The target is a bacterial DUF4188 domain-containing protein.

Target sequence: MVIPMPPIDPRRMSARIEGDFVVFLIGLRINAWHKPQKWFPALMAMPRMLQELAARPVEETGFLGHNGLNRHCIVQYWRSFDHLESYARAPDRSHFPAWTAFNARMKDSRGDVGIWHETYLVRAGDFEAIYSGMPPYGLGRVAERVPATGSRNAARGRLRTTAPTRD

Starting nanobody, numbered sequentially along the chain: EVQLVESGGGLVQPGGSLRLSCAASGRDFSNLNMGWFRQAPGKGRELVASIRAIFGGAYYPDSVEGRFTISRDNAKRMVYLQMNSLRAEDTAVYYCAAWPAYKTSDEAEYWGQGTQVTVSS

Predicted starting complex, target first:
Amino acid sequence: MVIPMPPIDPRRMSARIEGDFVVFLIGLRINAWHKPQKWFPALMAMPRMLQELAARPVEETGFLGHNGLNRHCIVQYWRSFDHLESYARAPDRSHFPAWTAFNARMKDSRGDVGIWHETYLVRAGDFEAIYSGMPPYGLGRVAERVPATGSRNAARGRLRTTAPTRD
Amino acid sequence: EVQLVESGGGLVQPGGSLRLSCAASGRDFSNLNMGWFRQAPGKGRELVASIRAIFGGAYYPDSVEGRFTISRDNAKRMVYLQMNSLRAEDTAVYYCAAWPAYKTSDEAEYWGQGTQVTVSS
């Protein structure tokens, strides 16, 4: 079955999300291309881990969503750092077999596959987003999408807009 | 701003099946989680199915797991609840509900008026 492309919104759209959240960036670097037995399983694990998270309700994981699959950098959105940390330490690994396998593999890579991540704590309103001619994307997949009109026309006006319709 | 209208309720015999529908109108349906709640007489309202806006992940409590299936059609702005192997204890008013993708089901913001499901011989 061919998966249809999501429809675009030709308007300039912004994102509105209540409360604090977390942006988590994670990626792989293939250092030893000649050892596919090292990097191919790690690369295949990334979409499976996202699938495991997406299959669970927000109440359980705090995982809000991601911006797509790119081995160099996957952007993830989390409700809080505590949720992200709980997943990373995975006290109940029975529900996340792909994460468990990935974590074990990375411990034994010896530099053949590099991994990096960066975590940013975003206080309510300390972000701005704009989408023009885009389908739902990035933060706009999880946040309320609102037209970038009035005070939301410019980036500074979009900062600190934590409540529905302030203008 | 989002309006939800349920349909498909009715009287059905034990072991039977019923399909509930929920039509959504208003703003952006595609980034709303959707769910079905039920409330039996004298009881609190309980979640029986939810489906995430993103990737369509579905959740069911143990009491209905394997018998109920939630699905959504974003193009038609519809949510469905297929109820199979119905039992007398499934008798309740069923409500369609919605909440933002980043929120949880106990933060449901939009509610339908409810549709009665009665399972009786």
């Amino acid at each position: 079955m061919v998966i249809p492309m999501p429809p675009i919104d030709p308007r300039r759209m912004s994102a509105r999300i209540e409360g604090d959240f977390v942006v988590f960036l994670i990626g792989l670097r293939i250092n030893a291309w000649h050892k596919p037995q090292k990097w191919f399983p790690a690369l295949m694990a990334m979409p499976r881990m996202l699938q495991e998270l997406a299959a669970r309700p927000v109440e359980e994981t705090g995982f809000l969503g991601h911006n797509g699959l790119n081995r160099h950098c996957i952007v993830q959105y989390w409700r809080s750092f505590d949720h992200l940390e709980s997943y990373a330490r995975a006290p109940d690994r029975s529900h996340f077999p792909a994460w468990t396998a990935f974590n074990a593999r990375m411990k034994d890579s010896r530099g053949d596959v590099g991994i990096w991540h960066e975590t940013y704590l975003v206080r309510a309103g300390d972000f701005e987003a704009i989408y023009s001619g885009m389908p739902p994307y990035g933060l706009g997949r999880v946040a309320e999408r609102v037209p970038a009109t009035g005070s939301r026309n410019a980036a500074r006006g979009r900062l600190r807009t934590t409540a529905p319709t302030r203008d | 701003e989002v309006q939800l209208v349920e349909s498909g309720g009715g009287l059905v015999q034990p072991g039977g099946s019923l399909r509930l529908s929920c039509a959504a109108s208003g703003r952006d349906f595609s980034n709303l989680n959707m769910g079905w709640f039920r409330q039996a007489p004298g009881k609190g309202r309980e979640l029986v199915a939810s489906i995430r806006a993103i990737f369509g992940g579905a959740y069911y409590p143990d009491s209905v797991e394997g018998r109920f299936t939630i699905s959504r059609d974003n193009a038609k702005r519809m949510v469905y609840l297929q109820m199979n192997s119905l039992r007398a204890e499934d008798t309740a008013v069923y409500y369609c509900a919605a909440w933002p993708a980043y929120k949880t089901s106990d933060e449901a913001e939009y509610w339908g008026q409810g549709t009665q499901v009665t399972v009786s011989s």

Every structure and outcome here is a model's prediction, and none was measured.

## Candidate 1

Q: Is the Y59K variant predicted to bind more strongly or more weakly than the starting design?

A: More weakly. In CDR2, Y59 rests against P57 in a target loop. Lysine keeps that contact and adds a salt bridge to target E60, but an exposed charge pair may be poor compensation for a ring lying against proline. The start remains the incumbent, the best design so far.

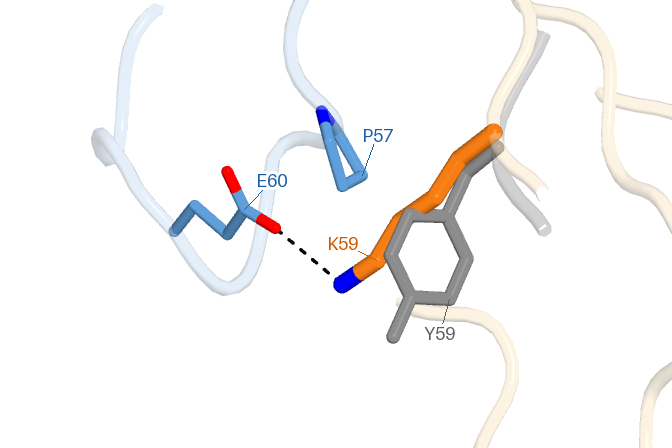
Y59K near target P57 and E60, with the old side chain gray, the new one orange and target residues blue. Each close-up shows one of several predicted models, with close polar atoms joined by dashes; a bond that most other predictions lack is treated as absent in the text.

## Candidate 2

Q: What does Y102G do to predicted binding?

A: It impairs it severely. Y102, in CDR3, lies against target I17, E18 and L64 and hydrogen-bonds to the E18 backbone. With glycine, no reliable complex emerges, which suggests that the tyrosine is an anchor.

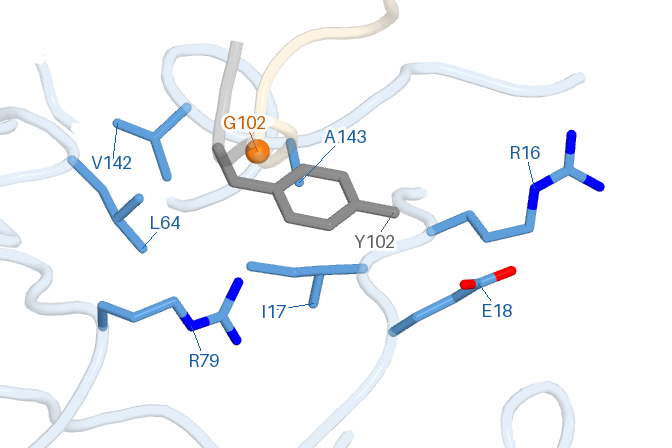
Y102G amid target residues including I17, E18 and L64.

## Candidate 3

Q: Does F55Y/G57Q/T104N gain or lose predicted affinity?

A: Neither, so the incumbent stays. In CDR2, Y55 keeps the phenylalanine's contacts with target A54 and H66, trades R141 for F63 and G65, and hydrogen-bonds to H66. Q57 settles against target A55, which glycine only grazed. In CDR3, N104 keeps target E59 but loses V58. Gains and losses may cancel.

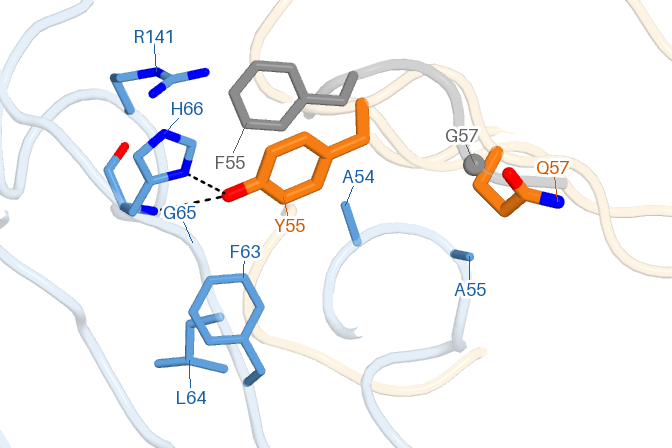
F55Y and G57Q with target residues including A54, A55 and H66.

## Candidate 4

Q: Is R27K/F55Y/Y102W expected to be a stronger or a weaker binder than the incumbent?

A: A far weaker one, with no dependable placement on the target. R27, in CDR1, had no lasting contact, and F55Y was tolerated in candidate 3. Suspicion falls on the bulkier tryptophan at 102, though it is not tested alone.

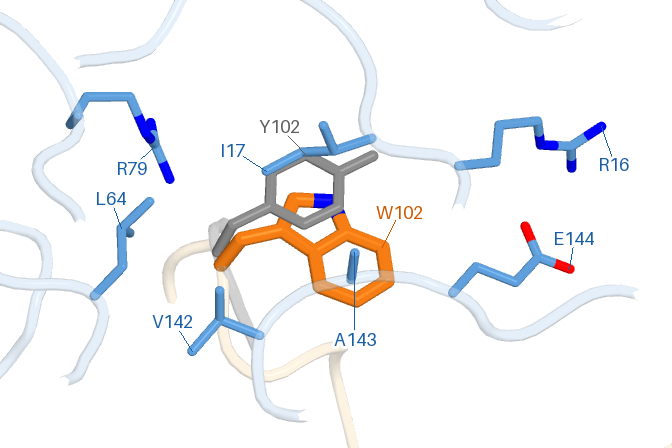
Y102W with target residues including I17, L64 and V142.

## Candidate 5

Q: How does A58V affect modelled binding?

A: It damages it badly. The binder's A58, in CDR2, only brushes target A55, yet the valine variant cannot be placed with confidence. The contacts do not explain this; a branched side chain might disturb the loop's shape.

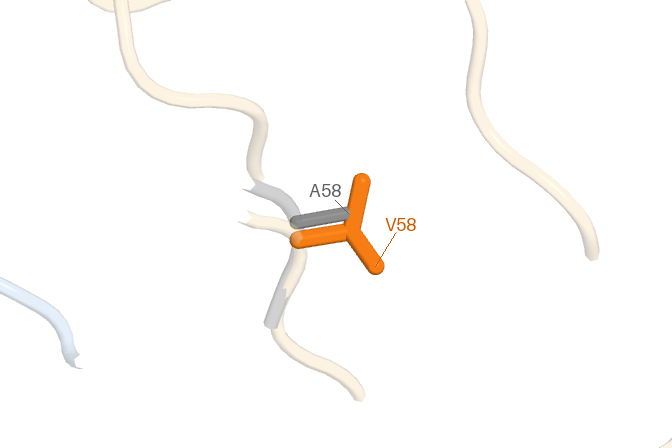
A58V, with no target residue close enough to be drawn.

## Candidate 6

Q: Does predicted affinity rise or fall with D28V/Y102F?

A: It falls steeply, and no convincing complex forms. D28, in CDR1, only grazed target R145. Phenylalanine keeps the ring at 102 but lacks the hydroxyl, a likely partner for the target's E18 backbone. That loss may matter, although D28V could share the blame.

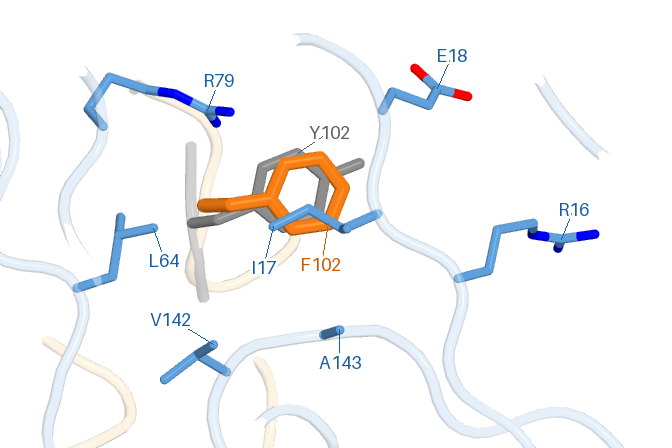
Y102F with target residues including I17, E18 and L64.

## Candidate 7

Q: Is N31I/I54V/K103A predicted to be stronger or weaker than the incumbent?

A: Weaker. In CDR1, residue 31 shifts from target R145 to E144. In CDR2, the shorter V54 keeps target V142 but loses R141. In CDR3, alanine gives up the salt bridge from K103 to target E18, a plausible cost that is not isolated here. A new hydrogen bond from the binder's Y102 backbone to target R79 does not make up the difference.

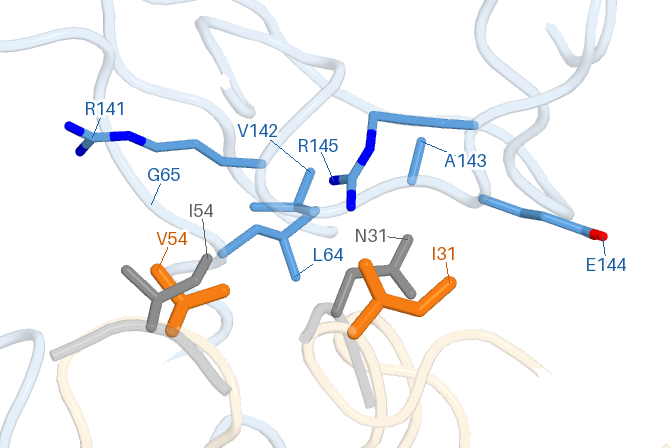
N31I and I54V with target residues including R141, V142, E144 and R145.

## Candidate 8

Q: What is the computed effect of N31Q/R52F on binding?

A: A large loss, with no trustworthy binding position. R52, in CDR2, hydrogen-bonds to the backbone of target R56, F63 and L64, which a phenylalanine side chain cannot do. This seems the likelier cause, though N31Q also alters a residue touching target R145.

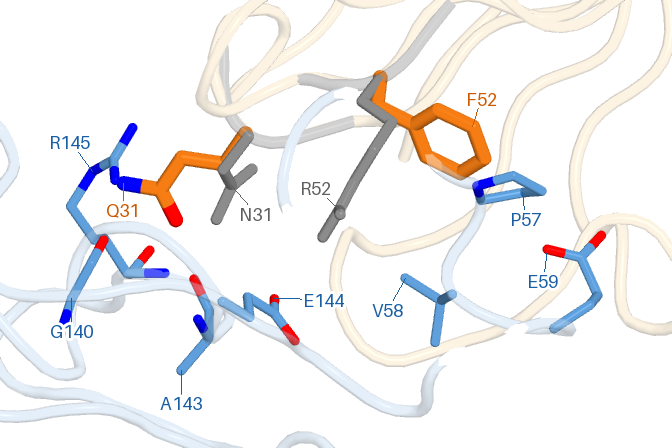
R52F and N31Q, laid onto the earlier design's pose, near target residues including P57, V58 and R145.

## Candidate 9

Q: Does F55L/G56N gain or lose affinity in the model?

A: It gains, and becomes the incumbent. L55 keeps target A54 and H66, leaves R141, and reaches L50 and Q51 on the target's helix. N56 makes no lasting contact, like the glycine before it. In CDR1, D28 now lies against target R145 and hydrogen-bonds to its backbone, while N31 bonds to the backbone of target G140. Leucine may fit the helix better than a flat ring, but N56 could also help by shaping CDR2.

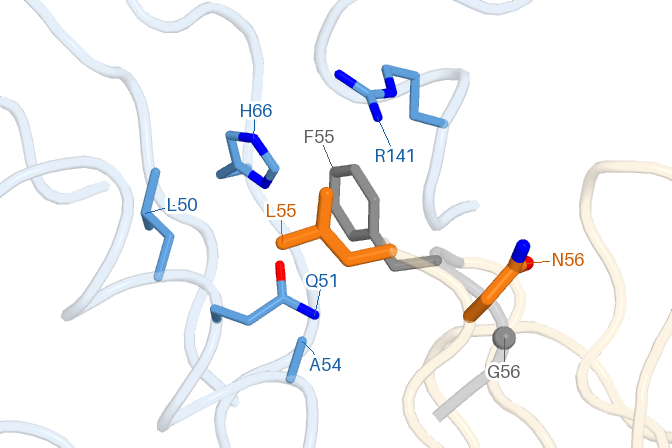
F55L and G56N with target L50, Q51, A54, H66 and R141.

## Candidate 10

Q: Is R52P expected to bind more tightly or more loosely than the new incumbent?

A: Far more loosely, with no credible complex. Besides its hydrogen bonds to the target backbone, R52 now touches target A54. Proline has neither the reach nor the donors to replace it, and may also distort the binder's backbone.

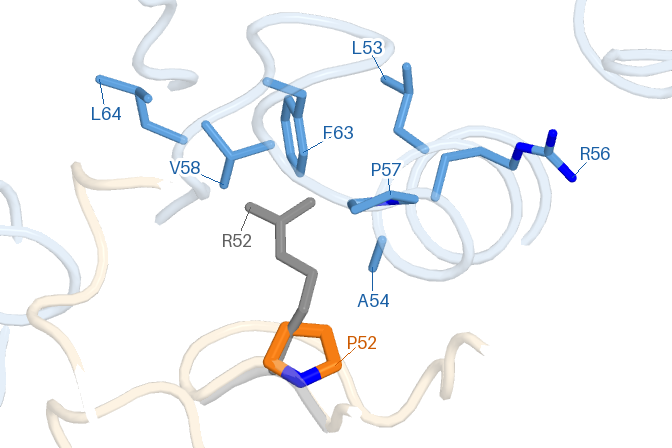
R52P, laid onto the earlier design's pose, near target residues including A54, R56, F63 and L64.

## Candidate 11

Q: What does R52N/K103R do to predicted binding?

A: It weakens it greatly, leaving the placement uncertain. Arginine at 103 could in principle still pair with target E18. Asparagine at 52 can donate hydrogen bonds but is probably too short to span the same backbone groups, making it the main suspect.

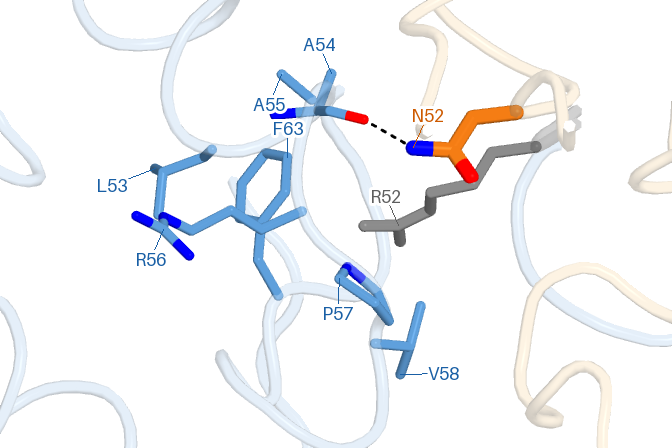
R52N with target residues including A54, R56 and F63.

## Candidate 12

Q: Does S105T gain or lose computed affinity?

A: It gains, and is carried forward. In CDR3, S105 hydrogen-bonds to target E59 through both backbone and side chain. Threonine preserves this and also presses against E59. Its extra methyl group probably adds buried surface without sacrificing the hydroxyl.

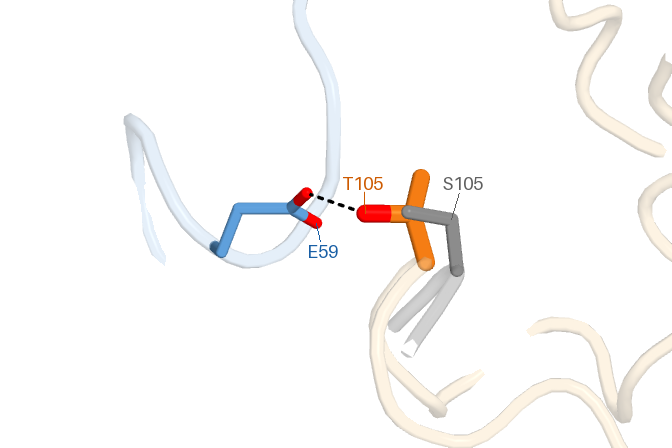
S105T beside target E59.

## Candidate 13

Q: Is S30D/I54V predicted to be a stronger or a weaker binder?

A: Neither; it is about equal, and the incumbent stands. In CDR1, aspartate loses the hydrogen bond from S30 to target R145, and no salt bridge replaces it. V54 keeps target G65 and trades R141 and V142 for A54, which the binder's R52 stops touching. These contacts appear negotiable, so I54V may not be what hurt candidate 7.

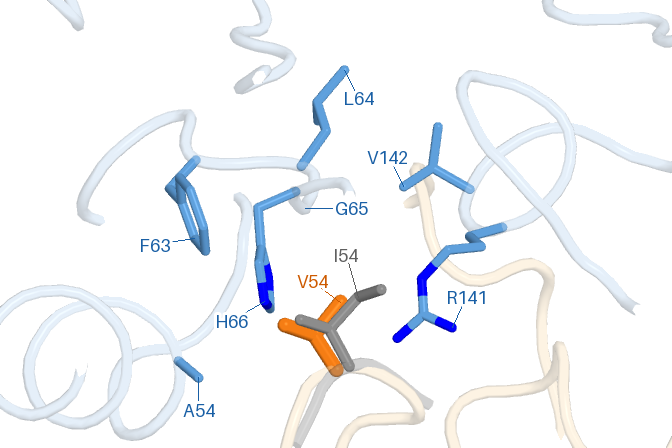
I54V with target residues including A54, G65, R141 and V142.

## Candidate 14

Q: How does R52Q/Y59N change modelled binding?

A: It impairs it heavily, and no reliable complex is found. Glutamine lacks the length and charged head with which R52 holds the target backbone. Asparagine removes the ring that now lies against target R56 and P57. Either could be enough.

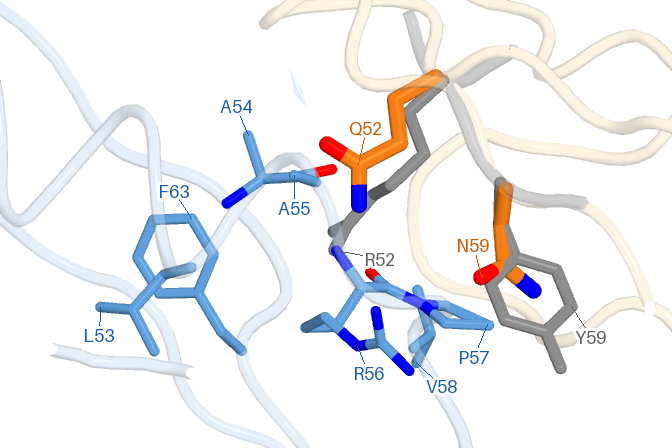
R52Q and Y59N, laid onto the earlier design's pose, near target residues including R56, P57 and F63.

## Candidate 15

Q: Does predicted affinity go up or down with Y59D?

A: Sharply down, and the binder cannot be positioned with confidence. A short, charged aspartate is unlikely to cover target R56 and P57 as tyrosine does. Since lysine also fared worse here, the ring seems to matter more than either charge.

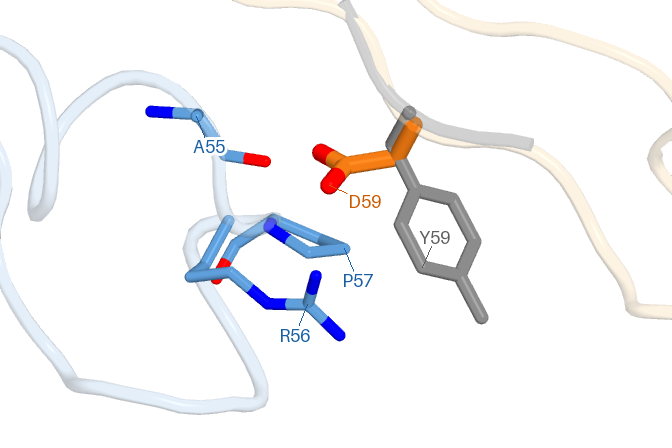
Y59D, laid onto the earlier design's pose, near target A55, R56 and P57.

## Candidate 16

Q: Is A53S/P100L/E109K expected to be stronger or weaker than the incumbent?

A: Stronger, and all three substitutions are kept. In CDR3, E109 sat close to the like-charged target E144; lysine removes that pairing without making a lasting contact. L100 touches E144 as proline did, and S53, in CDR2, now grazes target R141. The binder's Y102 trades packing against target E18 for A143, and D28 no longer packs against target R145. Relief of repulsion is a plausible reason, but no substitution is tested alone.

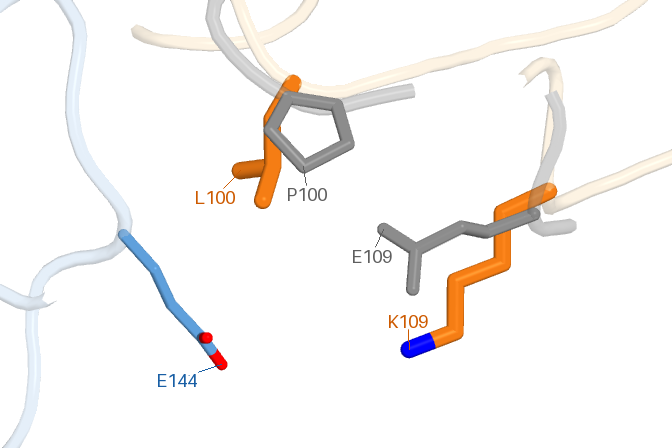
P100L and E109K near target E144.

## Candidate 17

Q: What does A101M do to computed binding?

A: It impairs it, so the incumbent stays. Methionine touches target V142, as alanine did in CDR3. The binder's L55 gains a backbone hydrogen bond to target Q51, but N31 and R52 lose their bonds to the backbone of target A143 and R56 respectively, and I54 leaves target R141. The larger side chain may nudge the binder out of position.

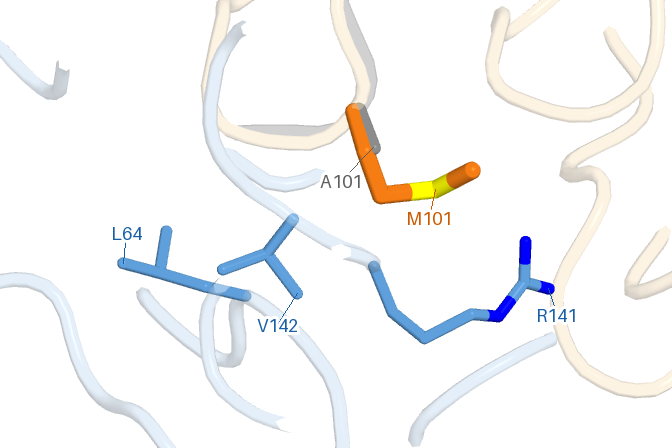
A101M with target L64, R141 and V142.

## What the target wants

The best design is candidate 16, which carries A53S/F55L/G56N/P100L/S105T/E109K. It is predicted to bind far better than the start, with a confidently modelled interface.

Final sequence: EVQLVESGGGLVQPGGSLRLSCAASGRDFSNLNMGWFRQAPGKGRELVASIRSILNGAYYPDSVEGRFTISRDNAKRMVYLQMNSLRAEDTAVYYCAAWLAYKTTDEAKYWGQGTQVTVSS

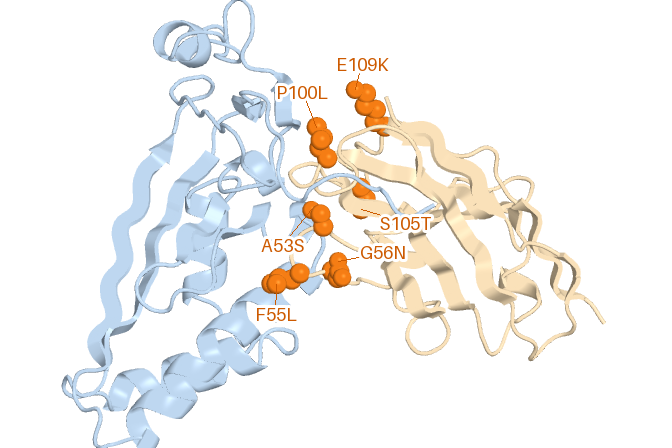
The final complex, with the target pale blue, the binder pale orange and side chains that differ from the start as orange spheres.

The predictions favor keeping three binder residues above all. R52 supplies a long hydrogen-bond donor for the backbone of target R56, F63 and L64. Y102 sets a ring against target I17, L64, V142 and A143 and bonds to the E18 backbone. Y59 covers target R56 and P57. Every candidate that replaces one of these fares worse, though several carry other substitutions too.

Around them, the models favor threonine at 105 against target E59 and a small alanine at 101 against target V142. With less certainty, they favor leucine at 55 against the target's helix, K103 paired with target E18, and no acid at 109 near target E144. In the final design, D28 also forms a salt bridge with target R145, while positions 54 and 104 appear more forgiving.

The predictions argue against extra bulk at binder positions 58 and 101, and against trading the ring at 59 for a charge, even one that adds a salt bridge.